# Shaping a nanobody against a Trichoplax DUF4440 protein

The target is a DUF4440 domain-containing protein from Trichoplax, and the sequence used may be a single domain of it. The site covers a helical stretch, neighbouring loops and a few strand residues, mixing hydrophobic side chains with charged ones.

Target sequence: MASGSESDIGDKISKASKKFHDTLNSNNLDEIKSMYTSDATLMPHGYESVIGNEAITEFYRSLKREGATHGKVSMVEWGAIGHDLLFERGTFTVYTKEGVPIDVGKYVTIWKEIDQELKAYIDIANSNSRNSSN

Starting binder, a nanobody (VHH): QVQLVESGGGLVQPGGSLRLSCVDSRSIYSYIRMNWYRQAPGKERELVAALIMYRYAKYADSVKGRFTISRDNAKNTVYLQMRDLKPEDTAVYYCNLRDPLDGEDTPWGQGTQVTVSS

The predicted pose of the binder on its target:
């Protein structure tokens, strides 16, 4: 697995990741649909997998309605894993509208290159918080 | 449409404890928010506790420190553990759950009566 071996790959991933997170942090969530492949899988901590870019968009809309209004990520590692597949892993913090941190965790995103654009294909998030059960 | 079944209510003396249960045949992993409400006679239904995004809980000020919302995934059950019960906690208690994909809450069930009196 390559990590940081080519700045061109890193730049591609950084741009895609920034655009994706800026869009998540905006009010224009309909654009999220186009940033996932149509058959993408989101694997949120504590939920069943969410299949397809339409369902994924609705899931993010629900997170915002429940108070998870924006997030920040720090990319830790990235690389190529195949012909049209790139990966990124890092950490995240999720905030309320008031800027209160409500979740801290780590993620892996598998990006797929389609028509010279990166779209999220598999996206997993794992909260550092322990199980909500007592 | 799914209808939840509340249970665990009853008659208890002040200072007592009860644990309410809310059972759904579908996986509770499917829900973004799990709520407990109560309705006293002649009053509007009020939110008592919510478990949001599987991990953080909110409580009405009147019950903070006394009530705990939780879930048991193996039993598809949401709980409301009530401690140090007071006469003003007397009400019918209802649960509902919010679906992340359509944003709708499950319909109200019959609820479970909690009565706190000496």
């Amino acid at each position: 697995m390559a990590s940081g071996s080519e700045s061109d790959i890193g730049d591609k991933i950084s741009k895609a990741s920034k655009k994706f997170h800026d869009t998540l942090n905006s009010n224009n969530l309909d654009e999220i649909k186009s940033m996932y492949t149509s058959d993408a899988t989101l694997m949120p901590h504590g939920y069943e997998s969410v299949i397809g870019n339409e369902a994924i968009t609705e899931f993010y809309r629900s997170l915002k309605r429940e108070g998870a209004t924006h997030g920040k990520v720090s990319m830790v590692e990235w690389g190529a894993i195949g012909h049209d597949l790139l990966f990124e892993r890092g950490t995240f913090t999720v905030y309320t509208k008031e800027g209160v941190p409500i979740d801290v965790g780590k993620y892996v995103t598998i990006w797929k290159e389609i028509d010279q654009e990166l779209k999220a294909y598999i996206d997993i998030a794992n909260s550092n918080s322990r199980n909500s059960s007592n | 449409q799914v209808q939840l079944v509340e249970s665990g209510g009853g008659l208890v003396q002040p200072g007592g404890s009860l644990r309410l249960s809310c059972v759904d045949s579908r996986s509770i992993y499917s829900y973004i928010r799990m709520n407990w409400y109560r309705q006293a006679p002649g009053k509007e239904r009020e939110l008592v506790a919510a478990l949001i995004m599987y991990r953080y809980a909110k409580y009405a000020d009147s019950v903070k420190g006394r009530f705990t919302i939780s879930r048991d995934n193996a039993k598809n059950t949401v709980y409301l553990q009530m401690r140090d019960l007071k006469p003003e906690d007397t009400a019918v208690y209802y649960c509902n759950l919010r679906d992340p994909l359509d944003g709708e809450d499950t319909p109200w069930g019959q609820g479970t009566q909690v009565t706190v009196s000496s």

Every structure and outcome here is a computed prediction, and none has been tested by experiment. Residues are numbered sequentially along each chain, not by an antibody scheme. Each trial alters the incumbent, the best design so far, and its changes carry forward only if they improve on it.

## Across the binding loops

The binder's Gly103, in the CDR3 loop, only grazes target Arg65, so what comes of giving it an aromatic ring with p.Gly103Phe? The modelled interaction gets weaker. No reliable pose emerges, so there are no contacts to explain why.

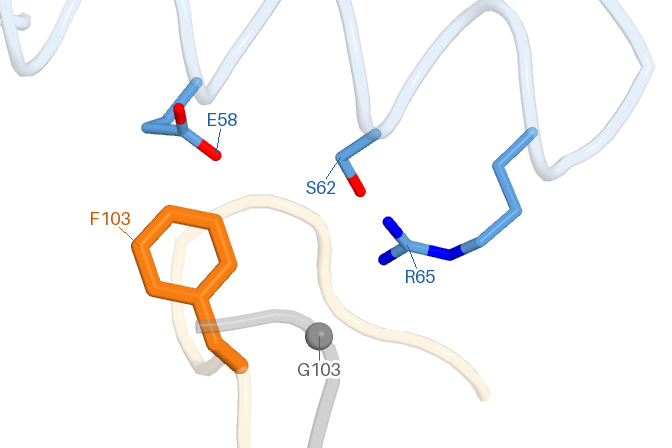
Close-up of p.Gly103Phe, with the old side chain in gray, the new one in orange, and target Glu58, Ser62 and Arg65 in blue. The close-ups each come from a single predicted structure, whose polar contacts are dashed; the text goes by what most predictions agree on, which may be fewer bonds.

What about p.Ser27Ile in CDR1 with p.Asp99Ser in CDR3, where the old residues brush target Glu48 and Ser62, respectively? The pair is predicted to be harmful. The binder cannot be placed with confidence, and such faint original contacts do not account for the result.

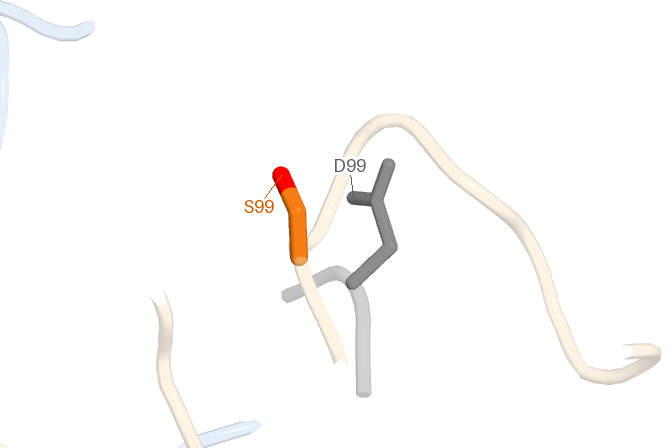
The p.Asp99Ser change, with the variant laid onto the incumbent's pose and no target residue close enough to draw.

In CDR2, Met53 rests against target Leu63 and Ala68, while Tyr54 lies on target His45, Gly46 and Tyr47 and makes a backbone hydrogen bond to Ser132. How do p.Met53Phe and p.Tyr54Pro fare? The modelled interaction gets much weaker, with no dependable pose. A rigid ring may not fit where flexible methionine does, or proline may distort the loop.

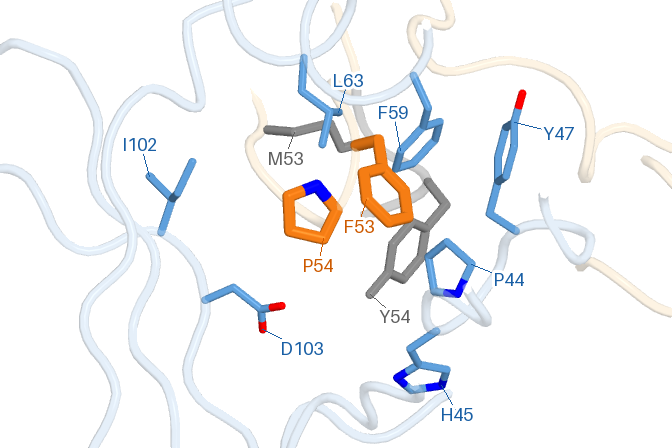
The p.Met53Phe and p.Tyr54Pro changes among target residues including His45, Tyr47 and Leu63.

CDR1's Tyr29 leans on target Gly46 and Tyr47. CDR2's Arg55 forms a salt bridge with target Asp103 and hydrogen bonds to Ser129 and the Ile102 backbone. What follows from p.Tyr29Thr with p.Arg55Asn? They are predicted to be very damaging, and the pose becomes uncertain. Both side chains shorten and a positive charge disappears, so lost reach or lost charge pairing could be responsible.

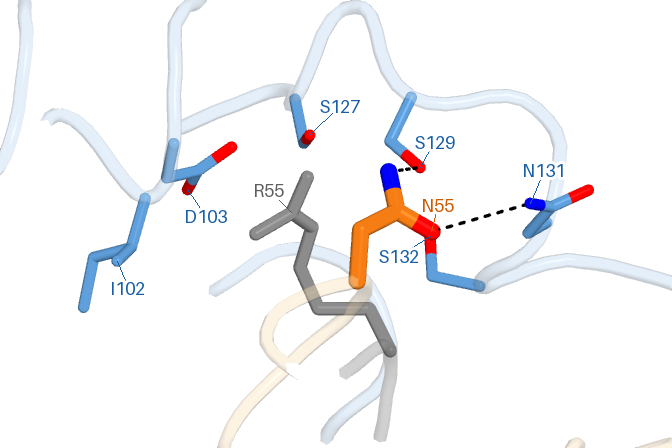
The p.Arg55Asn change near target Ile102, Asp103, Ser127 and Ser129.

## CDR2 and the target's strands

Binder Tyr54 lies along the target loop from His45 to Tyr47, whereas Tyr56 hardly reaches target Ile102. What do p.Tyr54His and p.Tyr56Phe do? The modelled interaction gets stronger, and both changes enter the incumbent.

His54 keeps contact with target Gly46 and Tyr47, though not His45 or Ser132, and Phe56 settles against Ile102. Binder Met53 also gains target Glu66, and Leu101 gains target Val50. Phenylalanine, lacking tyrosine's hydroxyl, plausibly suits the nonpolar isoleucine, but either change could supply the benefit.

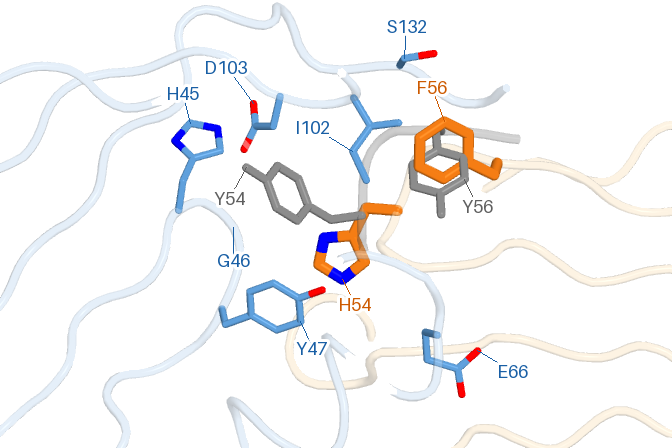
The p.Tyr54His and p.Tyr56Phe changes with target His45, Gly46, Tyr47 and Ile102.

Binder Arg55 still pairs with target Asp103, and CDR3's Pro100 sits on target Phe59 with a backbone hydrogen bond to Ser62. Where do p.Arg55Ser and p.Pro100Ile lead? Together they are predicted to be harmful. Ile100 keeps proline's contacts and adds target Tyr47, but Ser55 gives up the salt bridge and hydrogen bonds. That loss seems the likelier cause, although packing shifts elsewhere too.

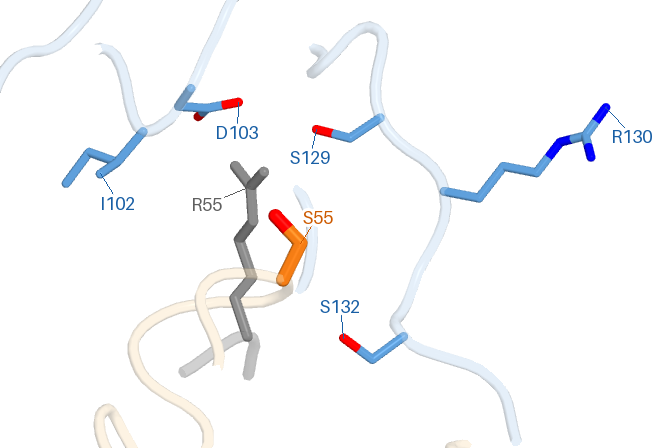
The p.Arg55Ser change beside target Ile102, Asp103 and Ser129.

## Along the target's helix

CDR1's Arg33 forms a salt bridge with target Glu66, while binder Tyr59 has no lasting target contact. What is the effect of p.Arg33Lys with p.Tyr59Val? The modelled interaction gets far weaker, and no trustworthy pose remains. Lysine keeps the charge, so perhaps arginine's reach and flat, hydrogen-bonding tip matter, or perhaps Tyr59 supports the binder's own structure.

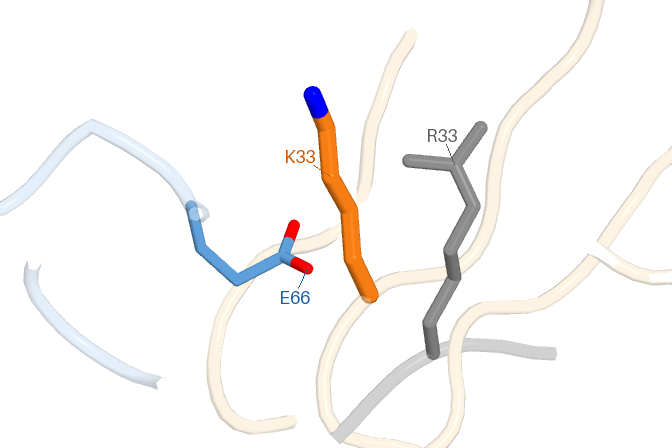
The p.Arg33Lys change next to target Glu66.

CDR3's Arg98 also pairs with target Glu66, and in this incumbent Tyr29 only skims target Gly46 and Tyr47. How does the design respond to p.Tyr29Gly and p.Arg98Met? The combination is predicted to be severely damaging, leaving the binder's placement unclear. Methionine cannot form the salt bridge, and glycine may loosen CDR1.

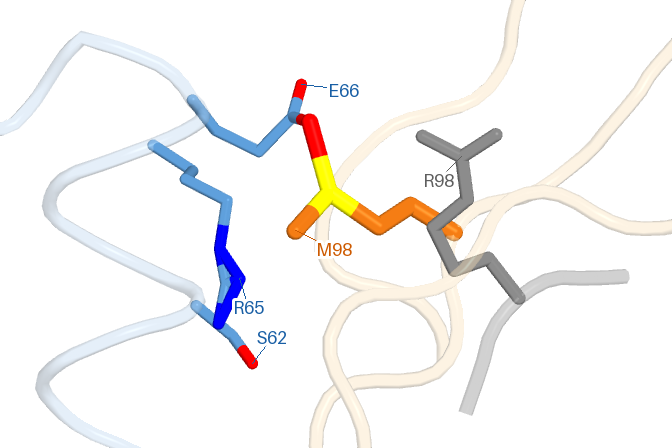
The p.Arg98Met change with target Ser62, Arg65 and Glu66.

With binder Pro100 on target Phe59 and Ser62, and Gly103 just reaching target Arg65, what happens under p.Pro100Val and p.Gly103Phe? The pair is predicted to be advantageous and is carried forward.

Val100 retains proline's contacts and adds target Tyr47, while Phe103 lies against target Glu58, Arg61 and Arg65. In CDR1, Ser27 and the Tyr29 backbone gain hydrogen bonds to target Glu48. Since p.Gly103Phe alone is unfavourable in the starting design, context appears to matter. Replacing proline may let CDR3 seat the ring, though the CDR2 changes are now present as well.

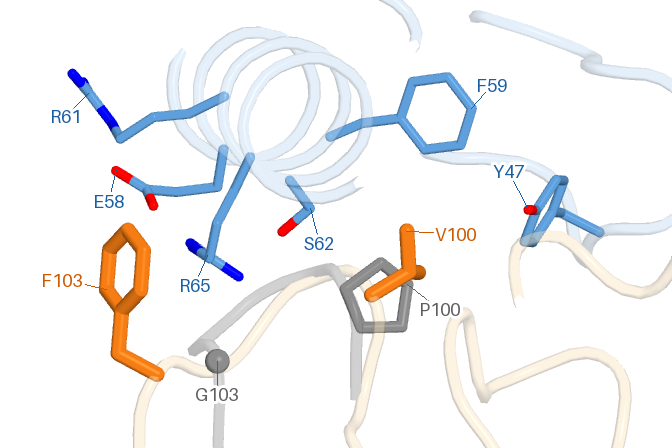
The p.Pro100Val and p.Gly103Phe changes against target Tyr47, Glu58, Phe59, Arg61, Ser62 and Arg65.

CDR2's Leu51 makes no persistent contact with the target, so what should we expect of p.Leu51Glu? The modelled interaction gets weaker. Glu51 finds no steady partner either, and CDR1 loses Ser27's hydrogen bond and Tyr29's packing on target Gly46 and Tyr47. A charge at this hydrophobic position may disturb how the loops are supported.

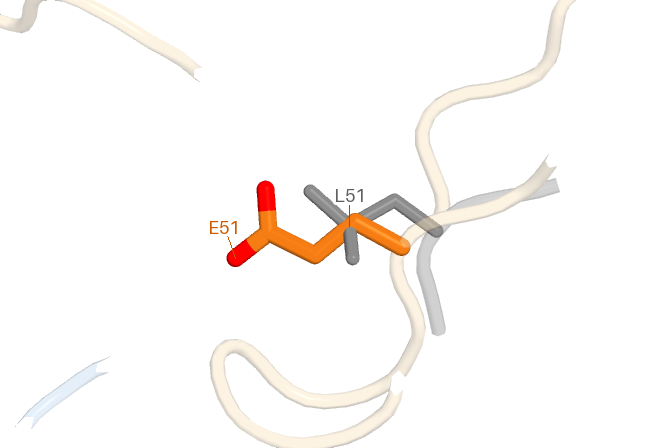
The p.Leu51Glu change, with no target residue near enough to draw.

## Around target Tyr47 and Phe59

Binder Tyr31 grazes target Tyr47, and Leu101 nestles among target Val50, Ala55 and Phe59. What do p.Tyr31Val and p.Leu101Phe bring? They are predicted to be very harmful. Val31 still grazes Tyr47, but Phe101 meets target Ala55 and Glu58, leaving Val50 and Phe59. The ring may fit this hydrophobic patch less well than leucine, though losing Tyr31 could also matter.

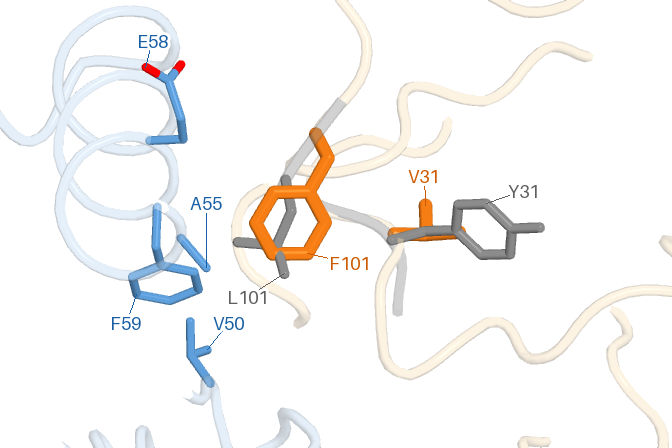
The p.Leu101Phe and p.Tyr31Val changes, with target Val50, Ala55, Glu58 and Phe59.

Binder Tyr29 now covers target Gly46 to Glu48, and Ile32 spans target Tyr47, Ser62, Leu63 and Glu66. How do p.Tyr29Leu and p.Ile32Val compare? The modelled interaction weakens. Leu29 scarcely meets the loop and loses the backbone hydrogen bond to Glu48, while Val32 keeps only Glu66. The smaller side chains probably leave this surface underfilled.

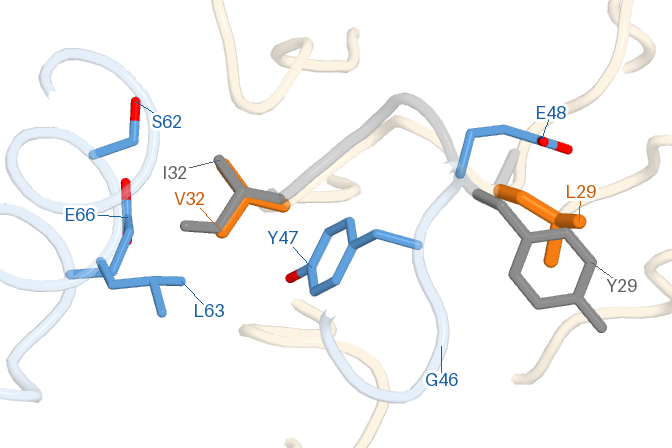
The p.Ile32Val and p.Tyr29Leu changes with target Gly46, Tyr47, Glu48, Ser62, Leu63 and Glu66.

What if p.Tyr31Trp, at the fringe of target Tyr47, accompanies p.Val100Glu, where valine rests on target Tyr47 and Phe59? This is predicted to be highly damaging. No pose is convincing, but pressing a carboxylate against aromatic rings is likely to be costly, and tryptophan's bulk may add to the problem.

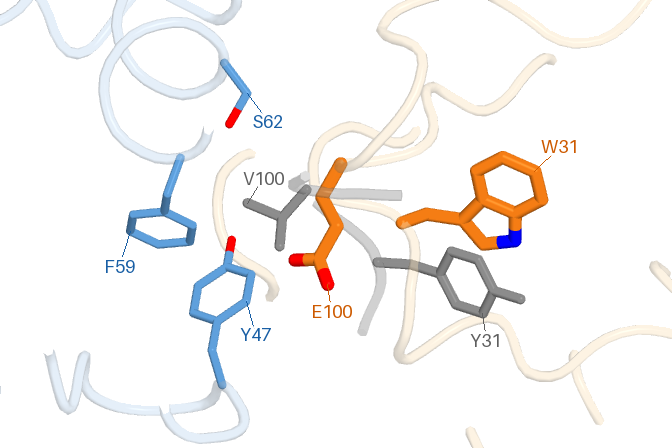
The p.Val100Glu and p.Tyr31Trp changes near target Tyr47, Phe59 and Ser62.

And what of p.Tyr31Leu with p.Arg33Tyr, replacing residues that brush target Tyr47 and form a salt bridge with target Glu66, respectively? The modelled interaction becomes much weaker, without a settled pose. Losing the charge opposite Glu66 is a plausible cause, though every replacement tried at binder Tyr31 also comes with a large setback.

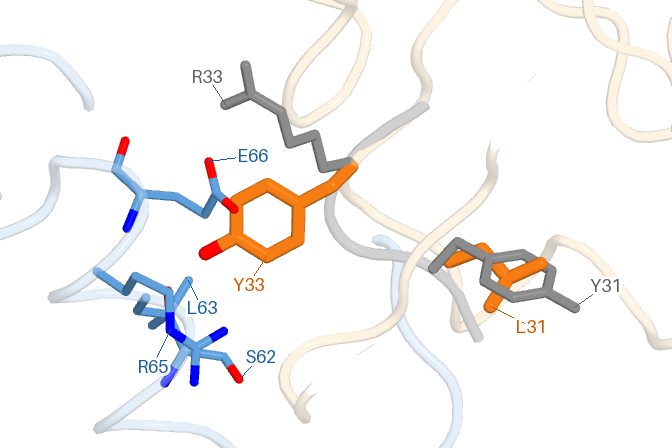
The p.Arg33Tyr and p.Tyr31Leu variant laid onto the incumbent's pose, with target Ser62, Leu63, Arg65 and Glu66.

## The rim and its neighbours

Binder Asp102 sits between Leu101 and Phe103 and has no steady target contact. What does p.Asp102Thr do? It is predicted to be strongly advantageous, and it joins the incumbent.

Thr102 has no steady contact either. Binder Phe103 trades target Arg61 for Glu66, and Arg55 gains a hydrogen bond to target Ser127. These shifts hardly explain so large a gain. Removing a negative charge may ease repulsion from the helix's glutamates, or threonine may favour a better loop shape.

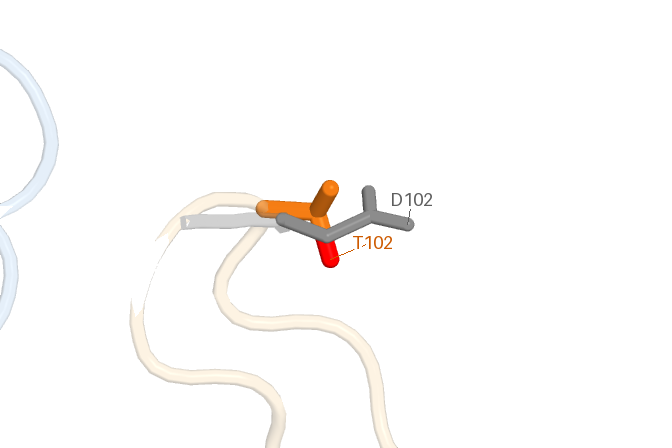
The p.Asp102Thr change, with no target residue within drawing distance.

Binder Ala57 and Asp99 likewise lack lasting target contacts, so how do p.Ala57Thr and p.Asp99His turn out? They are predicted to be tolerated, performing about the same, and the incumbent stays. Neither new residue engages the target steadily. Removing an acid from CDR3 is apparently no guarantee of improvement.

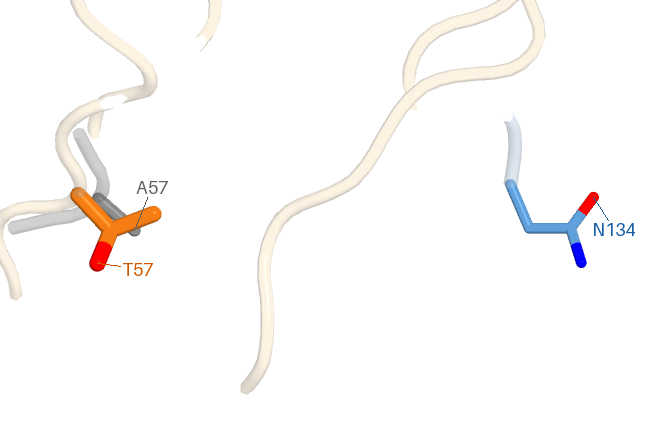
The p.Ala57Thr change near target Asn134.

Binder Ser30 lightly touches target Glu48, while Ile32 bridges target Tyr47 and the helix at Ser62, Leu63 and Glu66. What results from p.Ser30Asn with p.Ile32Leu? The modelled interaction gets far weaker. Asn30 gains hydrogen bonds to Glu48, but Leu32 loses Tyr47 and Leu63. Binder Ser27 also loses its hydrogen bond, and Tyr29 slips off target Gly46 and Tyr47. The new polar contacts seem unable to repay the lost fit.

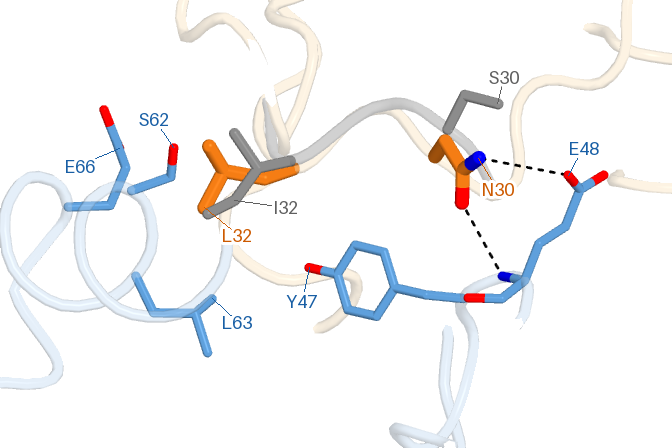
The p.Ile32Leu and p.Ser30Asn changes with target Tyr47, Glu48, Ser62, Leu63 and Glu66.

What happens when p.Ser30Asn, beside target Glu48, comes instead with p.Val100Thr, where valine contacts target Tyr47, Phe59 and Ser62? The pair is predicted to be harmful. Asn30 only brushes Glu48, and Thr100 keeps valine's contacts. Elsewhere, binder Ile32 loses Tyr47, and Tyr29 and Arg55 lose hydrogen bonds to target Glu48 and Ser127, respectively. A hydroxyl may suit the aromatic patch less than a methyl does, but Asn30 could equally be responsible.

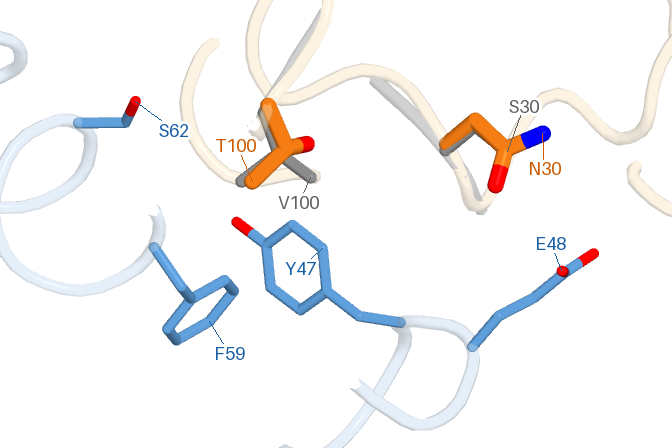
The p.Val100Thr and p.Ser30Asn changes with target Tyr47, Glu48, Phe59 and Ser62.

## The whole interface

The best design carries p.Tyr54His, p.Tyr56Phe, p.Pro100Val, p.Asp102Thr and p.Gly103Phe. Its modelled interaction is far stronger than the starting design's, and its interface is predicted with confidence.

Final sequence: QVQLVESGGGLVQPGGSLRLSCVDSRSIYSYIRMNWYRQAPGKERELVAALIMHRFAKYADSVKGRFTISRDNAKNTVYLQMRDLKPEDTAVYYCNLRDVLTFEDTPWGQGTQVTVSS

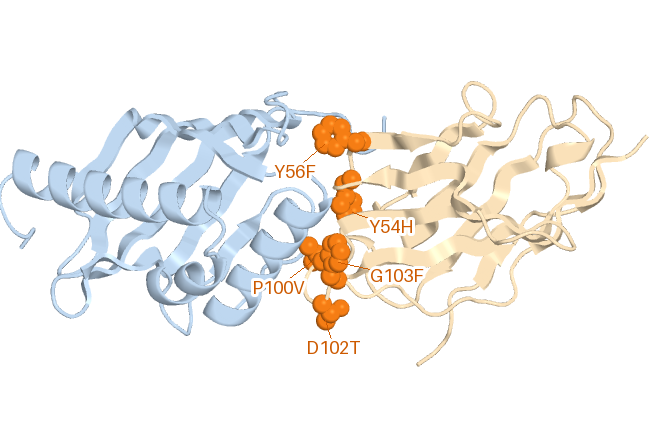
The final complex, with the target in pale blue, the binder in pale orange, and side chains that differ from the start as orange spheres.

What, then, does this target want? The predictions favour closely fitted hydrophobic packing flanked by arginines. Binder Ile32, Met53, Val100 and Leu101 together cover target Tyr47, Ala55, Phe59 and Leu63. Binder Arg33 and Arg98 pair with target Glu66, and Arg55 with target Asp103.

Around these, the favoured design presents rings: Tyr29 and His54 on the target's Tyr47 loop, Phe56 on target Ile102, and Phe103 on the helix, in company with Val100. Binder Ser27 supplies a hydrogen bond to target Glu48. The clearest single-change lessons are to prefer threonine over aspartate at binder position 102 and leucine over glutamate at 51.

The remaining cautions come from paired changes and are less certain. In the binder, the predictions disfavour replacing the salt-bridging arginines, Tyr29 or Tyr31, reshaping Ile32 or Leu101, combining phenylalanine at 53 with proline at 54, and putting a polar or charged side chain at 100.